# Designing a minibinder against an IclR-ED domain-containing protein

The target is an IclR-ED domain-containing protein.

Target sequence: MSVSGLVLLAFAGDDEDVDEVLLGNEQRLAGHGLEPDAVRRRITETRTLGYAYSEVGVVPGTRALALPVFDTDGGLVASVAVSAMADRLSPERLATLVPLIRQQTELIAKRLSEVQKRRR

Starting minibinder: SLQRAFDIAEKADKYYKKYAKNPEKKKEAYKKGGVAAPNVAIGGYLAPPVIVSPDDEEEVDDEDVKEIRKALKKLKKKVKKYLDENQ

Modelled complex:
């Protein structure tokens, strides 16, 4: 599961349904080489941290970081991810990068709210 | 619903697998200090749900998608600036 997928699952809604959704989709997860328990553990970690981080990005030799985007009501409206060569996106840099990206997600949330109003 | 979040997460995973199909070209960009920000937007304002990336060169007719892409380009620039200054 990508860092973007983890954020979507971790912050999309009702916590009590996670195991049911993962088990109900076990065959789809297996098609991606994923097990429900492993994904659930990553979701729990993501909820605790407030972001998803992977030392193994989709592109070999990269790392990835994703944060949720919430509207003003606290509803998840998107996930935002960045990736870079692994030595550039080290765990030590998260203390600065996470707040930096979170600030940008707040700006993106305002843009998405404006889009939603126009499309009503 | 959490089932919809699962469906979109699977779509994002498929997008990233397609994104990685030519890793040599992507690696060269990353080695030059590049940052990729493949991003996913969910919600009723973009129905159906879409994946928006600042790195896509594809032309886009939707003004709302263009606006989100611009915001993602700004995010990418800020992250890259931080990484370049703190190597």
């Amino acid at each position: 599961m990508s860092v973007s997928g983890l954020v979507l699952l971790a912050f999309a809604g009702d916590d009590e349904d996670v195991d049911e959704v993962l088990l109900g989709n076990e065959q789809r997860l297996a098609g991606h080489g994923l097990e429900p328990d492993a994904v659930r553990r990553r979701i729990t970690e993501t909820r605790t941290l407030g972001y998803a981080y992977s030392e193994v990005g989709v592109v070999p030799g990269t790392r990835a970081l994703a944060l949720p985007v919430f509207d003003t009501d606290g509803g998840l409206v998107a996930s935002v991810a960045v990736s870079a060569m692994a030595d550039r996106l080290s765990p030590e840099r998260l203390a600065t990068l996470v707040p930096l990206i979170r600030q940008q997600t707040e700006l993106i949330a305002k843009r998405l709210s404006e889009v939603q109003k126009r499309r009503r | 619903s959490l089932q919809r979040a699962f469906d979109i997460a699977e779509k994002a995973d498929k997008y990233y697998k397609k994104y990685a199909k030519n890793p040599e070209k992507k690696k060269e960009a990353y080695k030059k200090g590049g940052v990729a920000a493949p991003n996913v937007a969910i919600g009723g304002y973009l129905a159906p749900p879409v994946i928006v990336s600042p790195d896509d060169e594809e032309e886009v007719d939707d003004e709302d998608v263009k606006e989100i892409r611009k915001a993602l380009k700004k995010l990418k620039k800020k992250v890259k600036k931080y990484l370049d200054e703190n190597q």

Nothing here rests on measurement: every structure and every effect on binding is a prediction.

## The binder's third helix and the target's Arg88

Round 1 puts asparagine in place of the binder's Asp84, and the change is predicted to be neutral. Aspartate forms a salt bridge with the target's Arg88, while asparagine, similar in shape but uncharged, hydrogen-bonds to it. A polar link appears sufficient here. The starting sequence remains the working design.

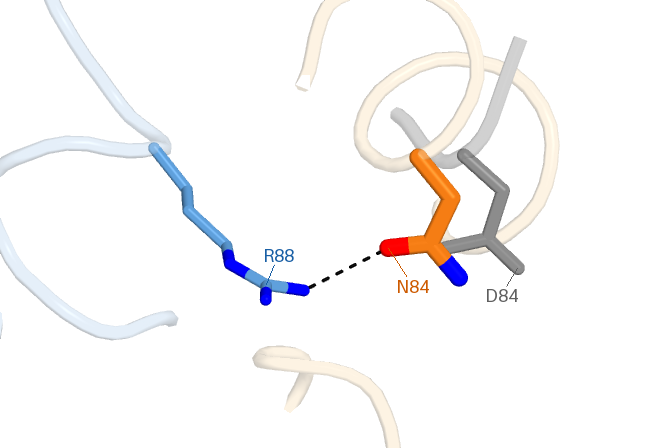
Asparagine in place of binder Asp84 beside target Arg88, with the old side chain in gray, the new one in orange and the target in blue. These views use one predicted model apiece and draw its polar contacts as dashes; some don't hold up in repeat predictions, and the text doesn't count them.

Arginine in place of the binder's Lys80, in round 2, comes out level in the prediction and is not kept. Both side chains are long and positive, and both only graze the target's Arg88.

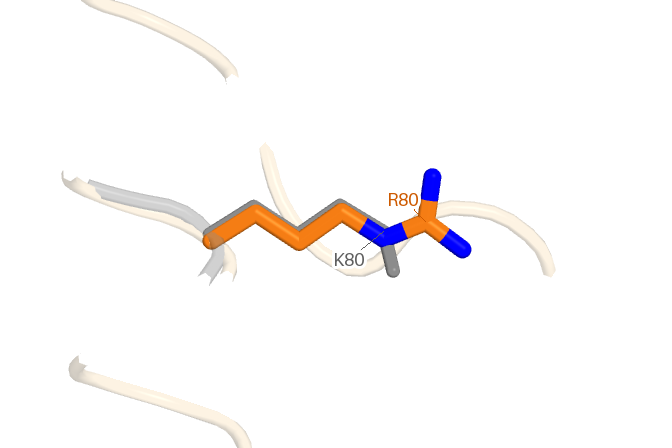
Arginine in place of binder Lys80, with no target residue near enough to draw.

In round 3, phenylalanine in place of the binder's Leu83 is strongly disfavored by the calculation, so leucine stays. Leucine rests against the target's Arg88, Arg93 and Leu97. The ring instead meets Val82, Ala84 and Arg88, and the binder's Ala36 loses its hydrogen bonds to the target's Ser83. The bulkier group probably fits poorly and disturbs the neighboring strand pairing.

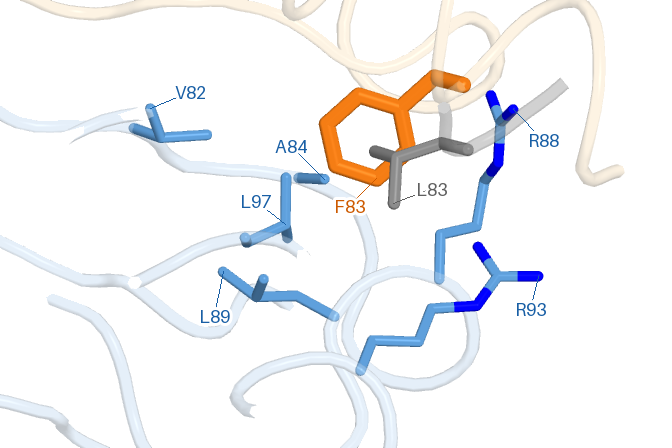
Phenylalanine in place of binder Leu83, among target Val82, Ala84, Arg88, Leu89, Arg93 and Leu97.

## The binder's first two helices

Round 4 tries asparagine in place of the binder's Lys27, which comes out behind in the prediction and is dropped. Lysine, on the second helix, brushes the target's Val59 and Pro60, whereas asparagine makes no lasting contact. A short polar side chain seems to offer this nonpolar patch even less than lysine's hydrocarbon stem does.

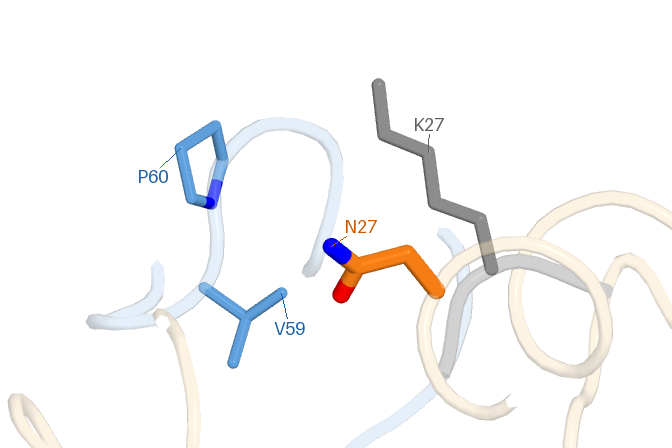
Asparagine in place of binder Lys27, near target Val59 and Pro60.

With valine in place of Lys14 in round 5, the binder is much less likely to bind, by the model, and lysine is retained. From the first helix, lysine lies against the target's His32, which valine hardly reaches. Valine's branching near the backbone also suits helices poorly, and both factors may contribute.

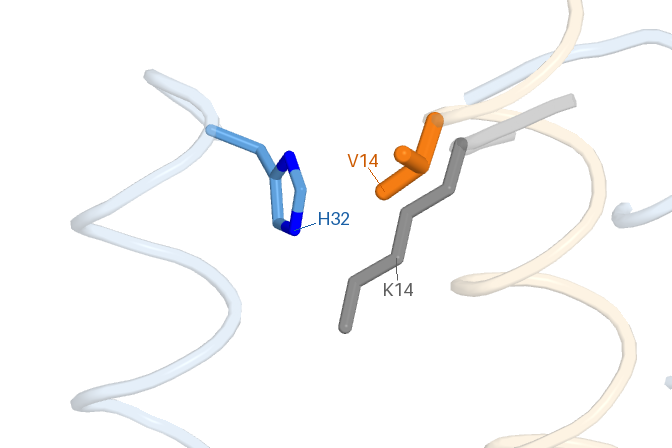
Valine in place of binder Lys14, next to target His32.

## Contacts at Ile42 and Asp84 of the binder

Tyrosine in place of the binder's Ile42, in round 6, is predicted to be deleterious and is set aside. This loop isoleucine nestles among the target's Leu8, Leu76, Val77 and Ala78, and its backbone hydrogen-bonds to that of Val77. Tyrosine keeps Ala78 and reaches Leu112 but gives up the rest, including the backbone bond. The site appears better shaped for a compact aliphatic group than for a long ring.

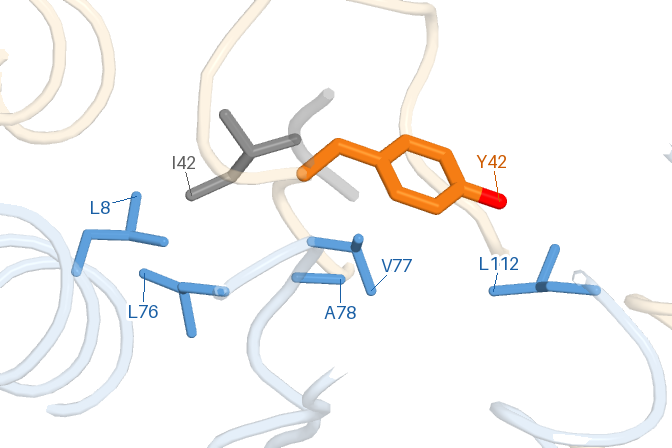
Tyrosine in place of binder Ile42, with target Leu8, Leu76, Val77, Ala78 and Leu112.

Round 7, serine in place of the binder's Asp84, is disfavored by the calculation, and aspartate remains. The salt bridge to the target's Arg88 gives way to a glancing contact. Since asparagine is tolerated, the likely requirement is a polar group long enough to bond with the arginine, charged or not.

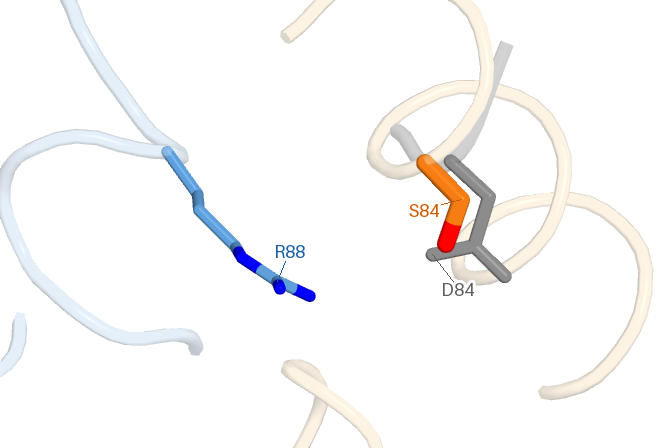
Serine in place of binder Asp84, beside target Arg88.

## Around the target's Leu9 and Leu97

In round 8, isoleucine in place of the binder's Ala5 comes out far behind in the prediction and is discarded. Alanine, on the first helix, only skims the target's Leu8, Leu9 and Ala12, while isoleucine presses against them. However, the binder's Phe6 loses the target's Leu22, and more distant hydrogen bonds to the target's Ser83 and Arg88 disappear. The added bulk may shift how the whole binder sits, so more local contact need not mean a better fit.

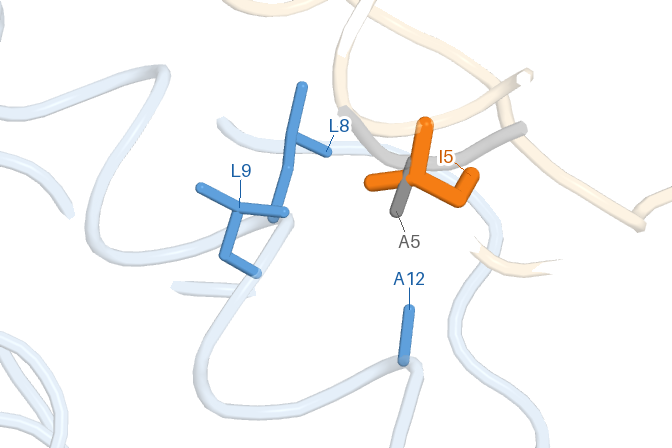
Isoleucine in place of binder Ala5, facing target Leu8, Leu9 and Ala12.

Lysine in place of the binder's Leu83, in round 9, is predicted to be strongly deleterious and is not adopted. The model cannot place this variant on the target with confidence, so there are no new contacts to interpret. Plausibly, a positive charge is unwelcome where leucine sits between the target's Arg88, Arg93 and Leu97.

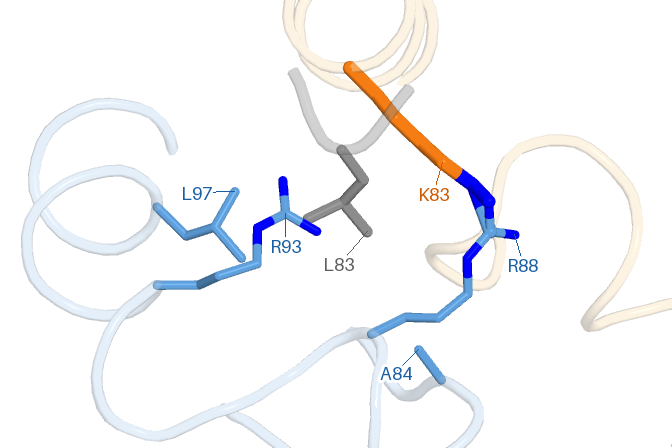
Lysine in place of binder Leu83, with target Ala84, Arg88, Arg93 and Leu97.

## The paired strands and the nearby helices

Round 10 puts leucine in place of the binder's Asn39, and the change is favored by the calculation. Asparagine, on the binder's strand, touches the target's Val80 and hydrogen-bonds to the backbone of Ala81. Leucine gives up that bond and lies against Ala78 and Val80, while the binder's Pro38 gains a backbone hydrogen bond with Ala81. A hydrophobic side chain probably suits this nonpolar face better. Leu39 enters the working design.

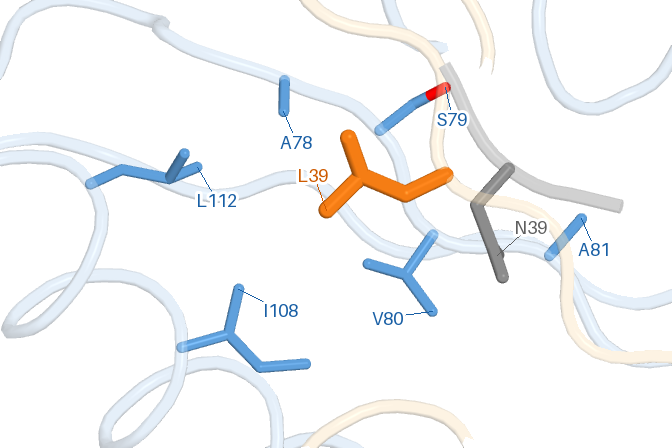
Leucine in place of binder Asn39, with target Ala78, Ser79, Val80, Ala81, Ile108 and Leu112.

In round 11, glutamate in place of the binder's Ala71 is predicted to be neutral and is not carried forward. Glutamate keeps this third-helix position against the target's Ile108 and adds a salt bridge to Arg111. The bridge may earn little because charged groups must shed water to pair.

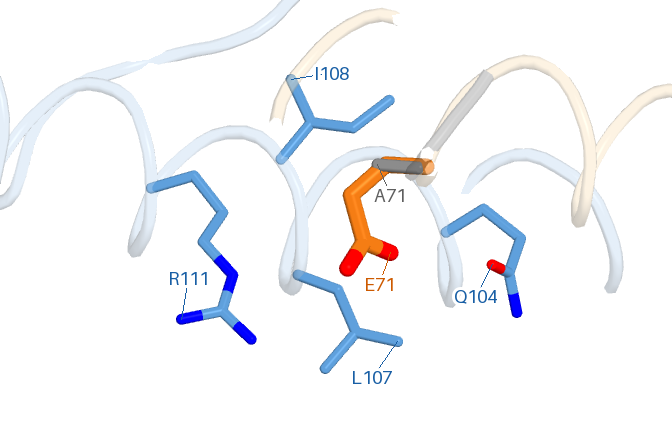
Glutamate in place of binder Ala71, near target Gln104, Leu107, Ile108 and Arg111.

Isoleucine in place of the binder's Lys27, in round 12, comes out ahead in the prediction. In the working design, lysine has only slight contact with the target's Pro60 and Met85, whereas isoleucine settles onto Val59. Together with the asparagine result, this suggests that the patch rewards nonpolar surface. Ile27 joins Leu39 in the working design.

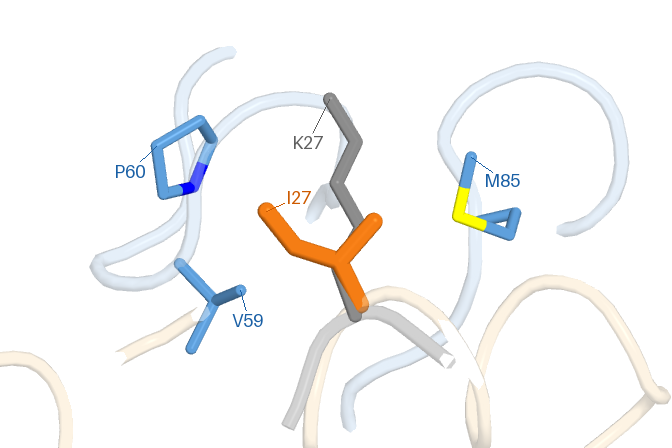
Isoleucine in place of binder Lys27, with target Val59, Pro60 and Met85.

## Around the target's Met85 and Arg88

With aspartate in place of Leu83 in round 13, the binder is far less likely to bind, by the model, and the change is rejected. Aspartate forms salt bridges with the target's Arg88 and Arg93 but loses leucine's contact with Leu97. The binder's Gly33 and Asp84 also lose their bonds to Arg88. With a ring and both charges disfavored, the site seems to want a medium-sized aliphatic group, despite the surrounding arginines.

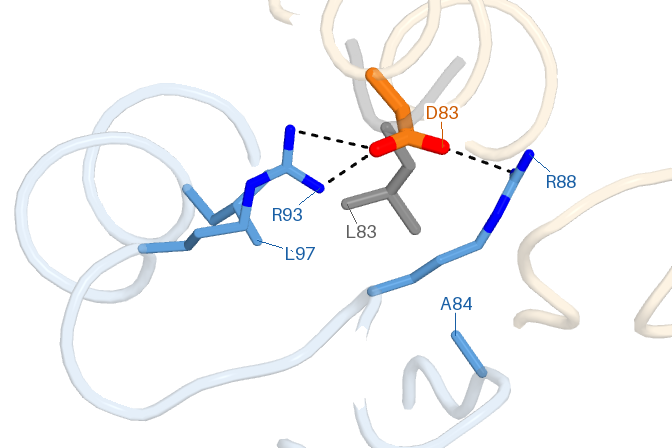
Aspartate in place of binder Leu83, among target Ala84, Arg88, Arg93 and Leu97.

Round 14 tries methionine in place of the binder's Lys31, which is strongly disfavored by the calculation and left out. From the second helix, either side chain lies against the target's Met85. Some packing is lost elsewhere, at the binder's Tyr45 and Leu83, but the contacts do not readily explain so large an effect.

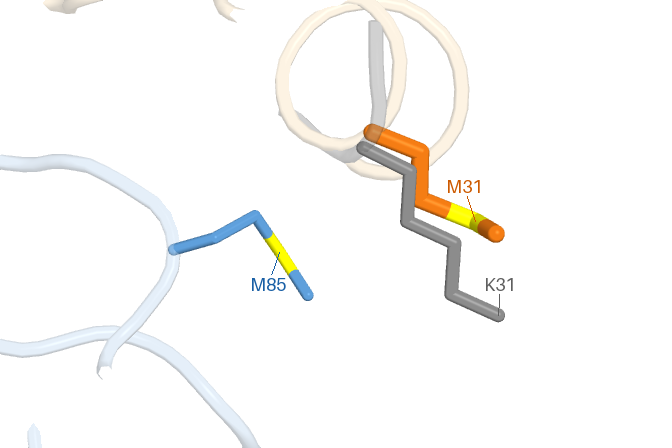
Methionine in place of binder Lys31, beside target Met85.

Aspartate in place of the binder's Gly33, in round 15, is predicted to be deleterious, so glycine stays. The backbone of this loop glycine hydrogen-bonds to the target's Arg88. Aspartate, despite its complementary charge, holds no steady contact with the target. The loop may need a backbone shape that glycine adopts more easily.

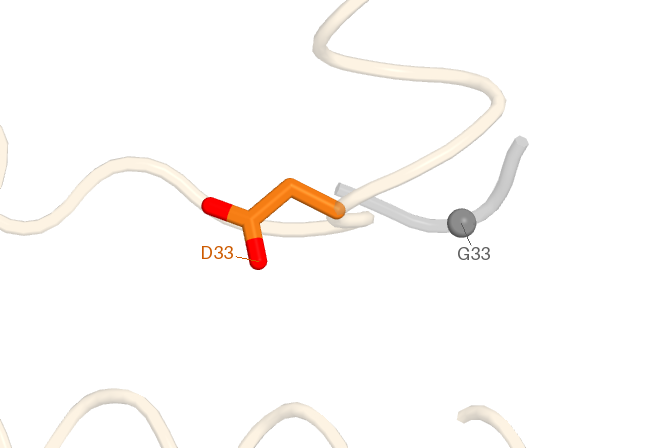
Aspartate in place of binder Gly33, with the old binder overlaid on the new pose and no target residue near enough to draw.

## The binder's strand opposite the target's Ala81

Round 16 puts alanine in place of the binder's Pro38, and the change is predicted to be beneficial. Alanine keeps the backbone hydrogen bond with the target's Ala81, though not proline's packing against it. Nearby, the binder's Leu39 trades the target's Val80 for Leu112, and the binder's Val40 gains the target's Leu8. Proline restricts the backbone and lacks an amide hydrogen, so removing it may let the strand settle more naturally. Ala38 is kept.

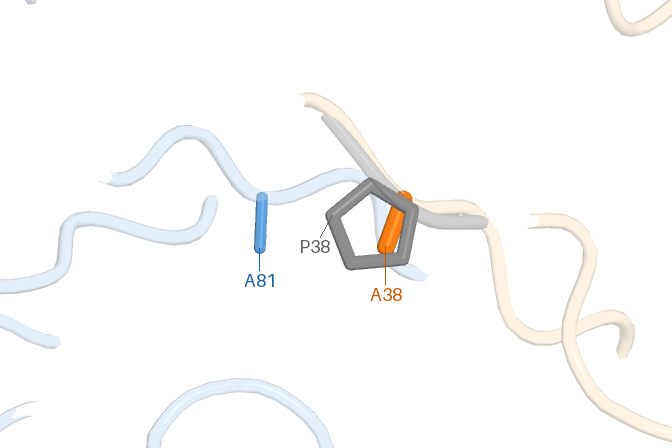
Alanine in place of binder Pro38, opposite target Ala81.

## What this target wants from a binder

The best design overall carries Ile27, Ala38 and Leu39. It comes out far ahead of the starting design in the prediction, and its interface is modelled with confidence.

Final sequence: SLQRAFDIAEKADKYYKKYAKNPEKKIEAYKKGGVAAALVAIGGYLAPPVIVSPDDEEEVDDEDVKEIRKALKKLKKKVKKYLDENQ

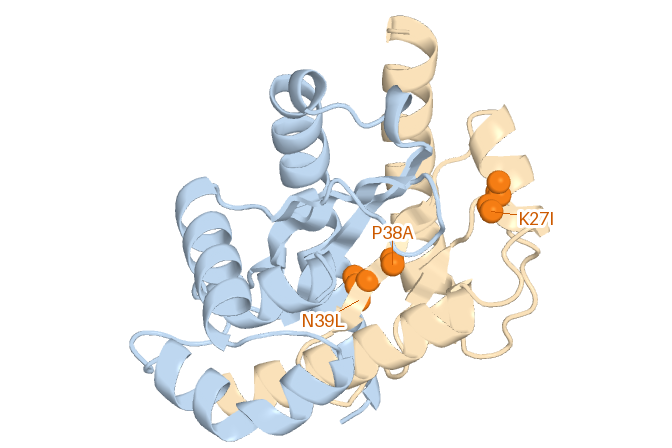
The final complex, with the target in pale blue, the binder in pale orange and the side chains that differ from the start as orange spheres.

The predictions favor a binder whose backbone at positions 36, 38, 40 and 42 pairs with the target's strand from Ser83 to Val77, with alanine preferred to proline at 38. They favor aliphatic side chains on nonpolar patches: the binder's Ile27 on the target's Val59, Leu39 on Ala78 and Leu112, Ile42 by Leu8 and Val77, and Leu83 against the stems of Arg88 and Arg93. The binder's Phe6, Tyr16, Tyr30 and Tyr82 also pack broadly, and its Asp7, Glu10, Asp62, Asp64 and Glu67 pair with target arginines, though none of these is tested.

Near the target's Arg88, the calculation prefers glycine at binder position 33 and aspartate or asparagine at 84. It also favors keeping the binder's Ala5, Lys14 and Lys31. It disfavors extra bulk at 5, aromatic rings at 42 and 83, either charge at 83, and short polar side chains that lose touch with the target, such as asparagine at 27 or serine at 84. A new salt bridge does not by itself ensure a predicted gain.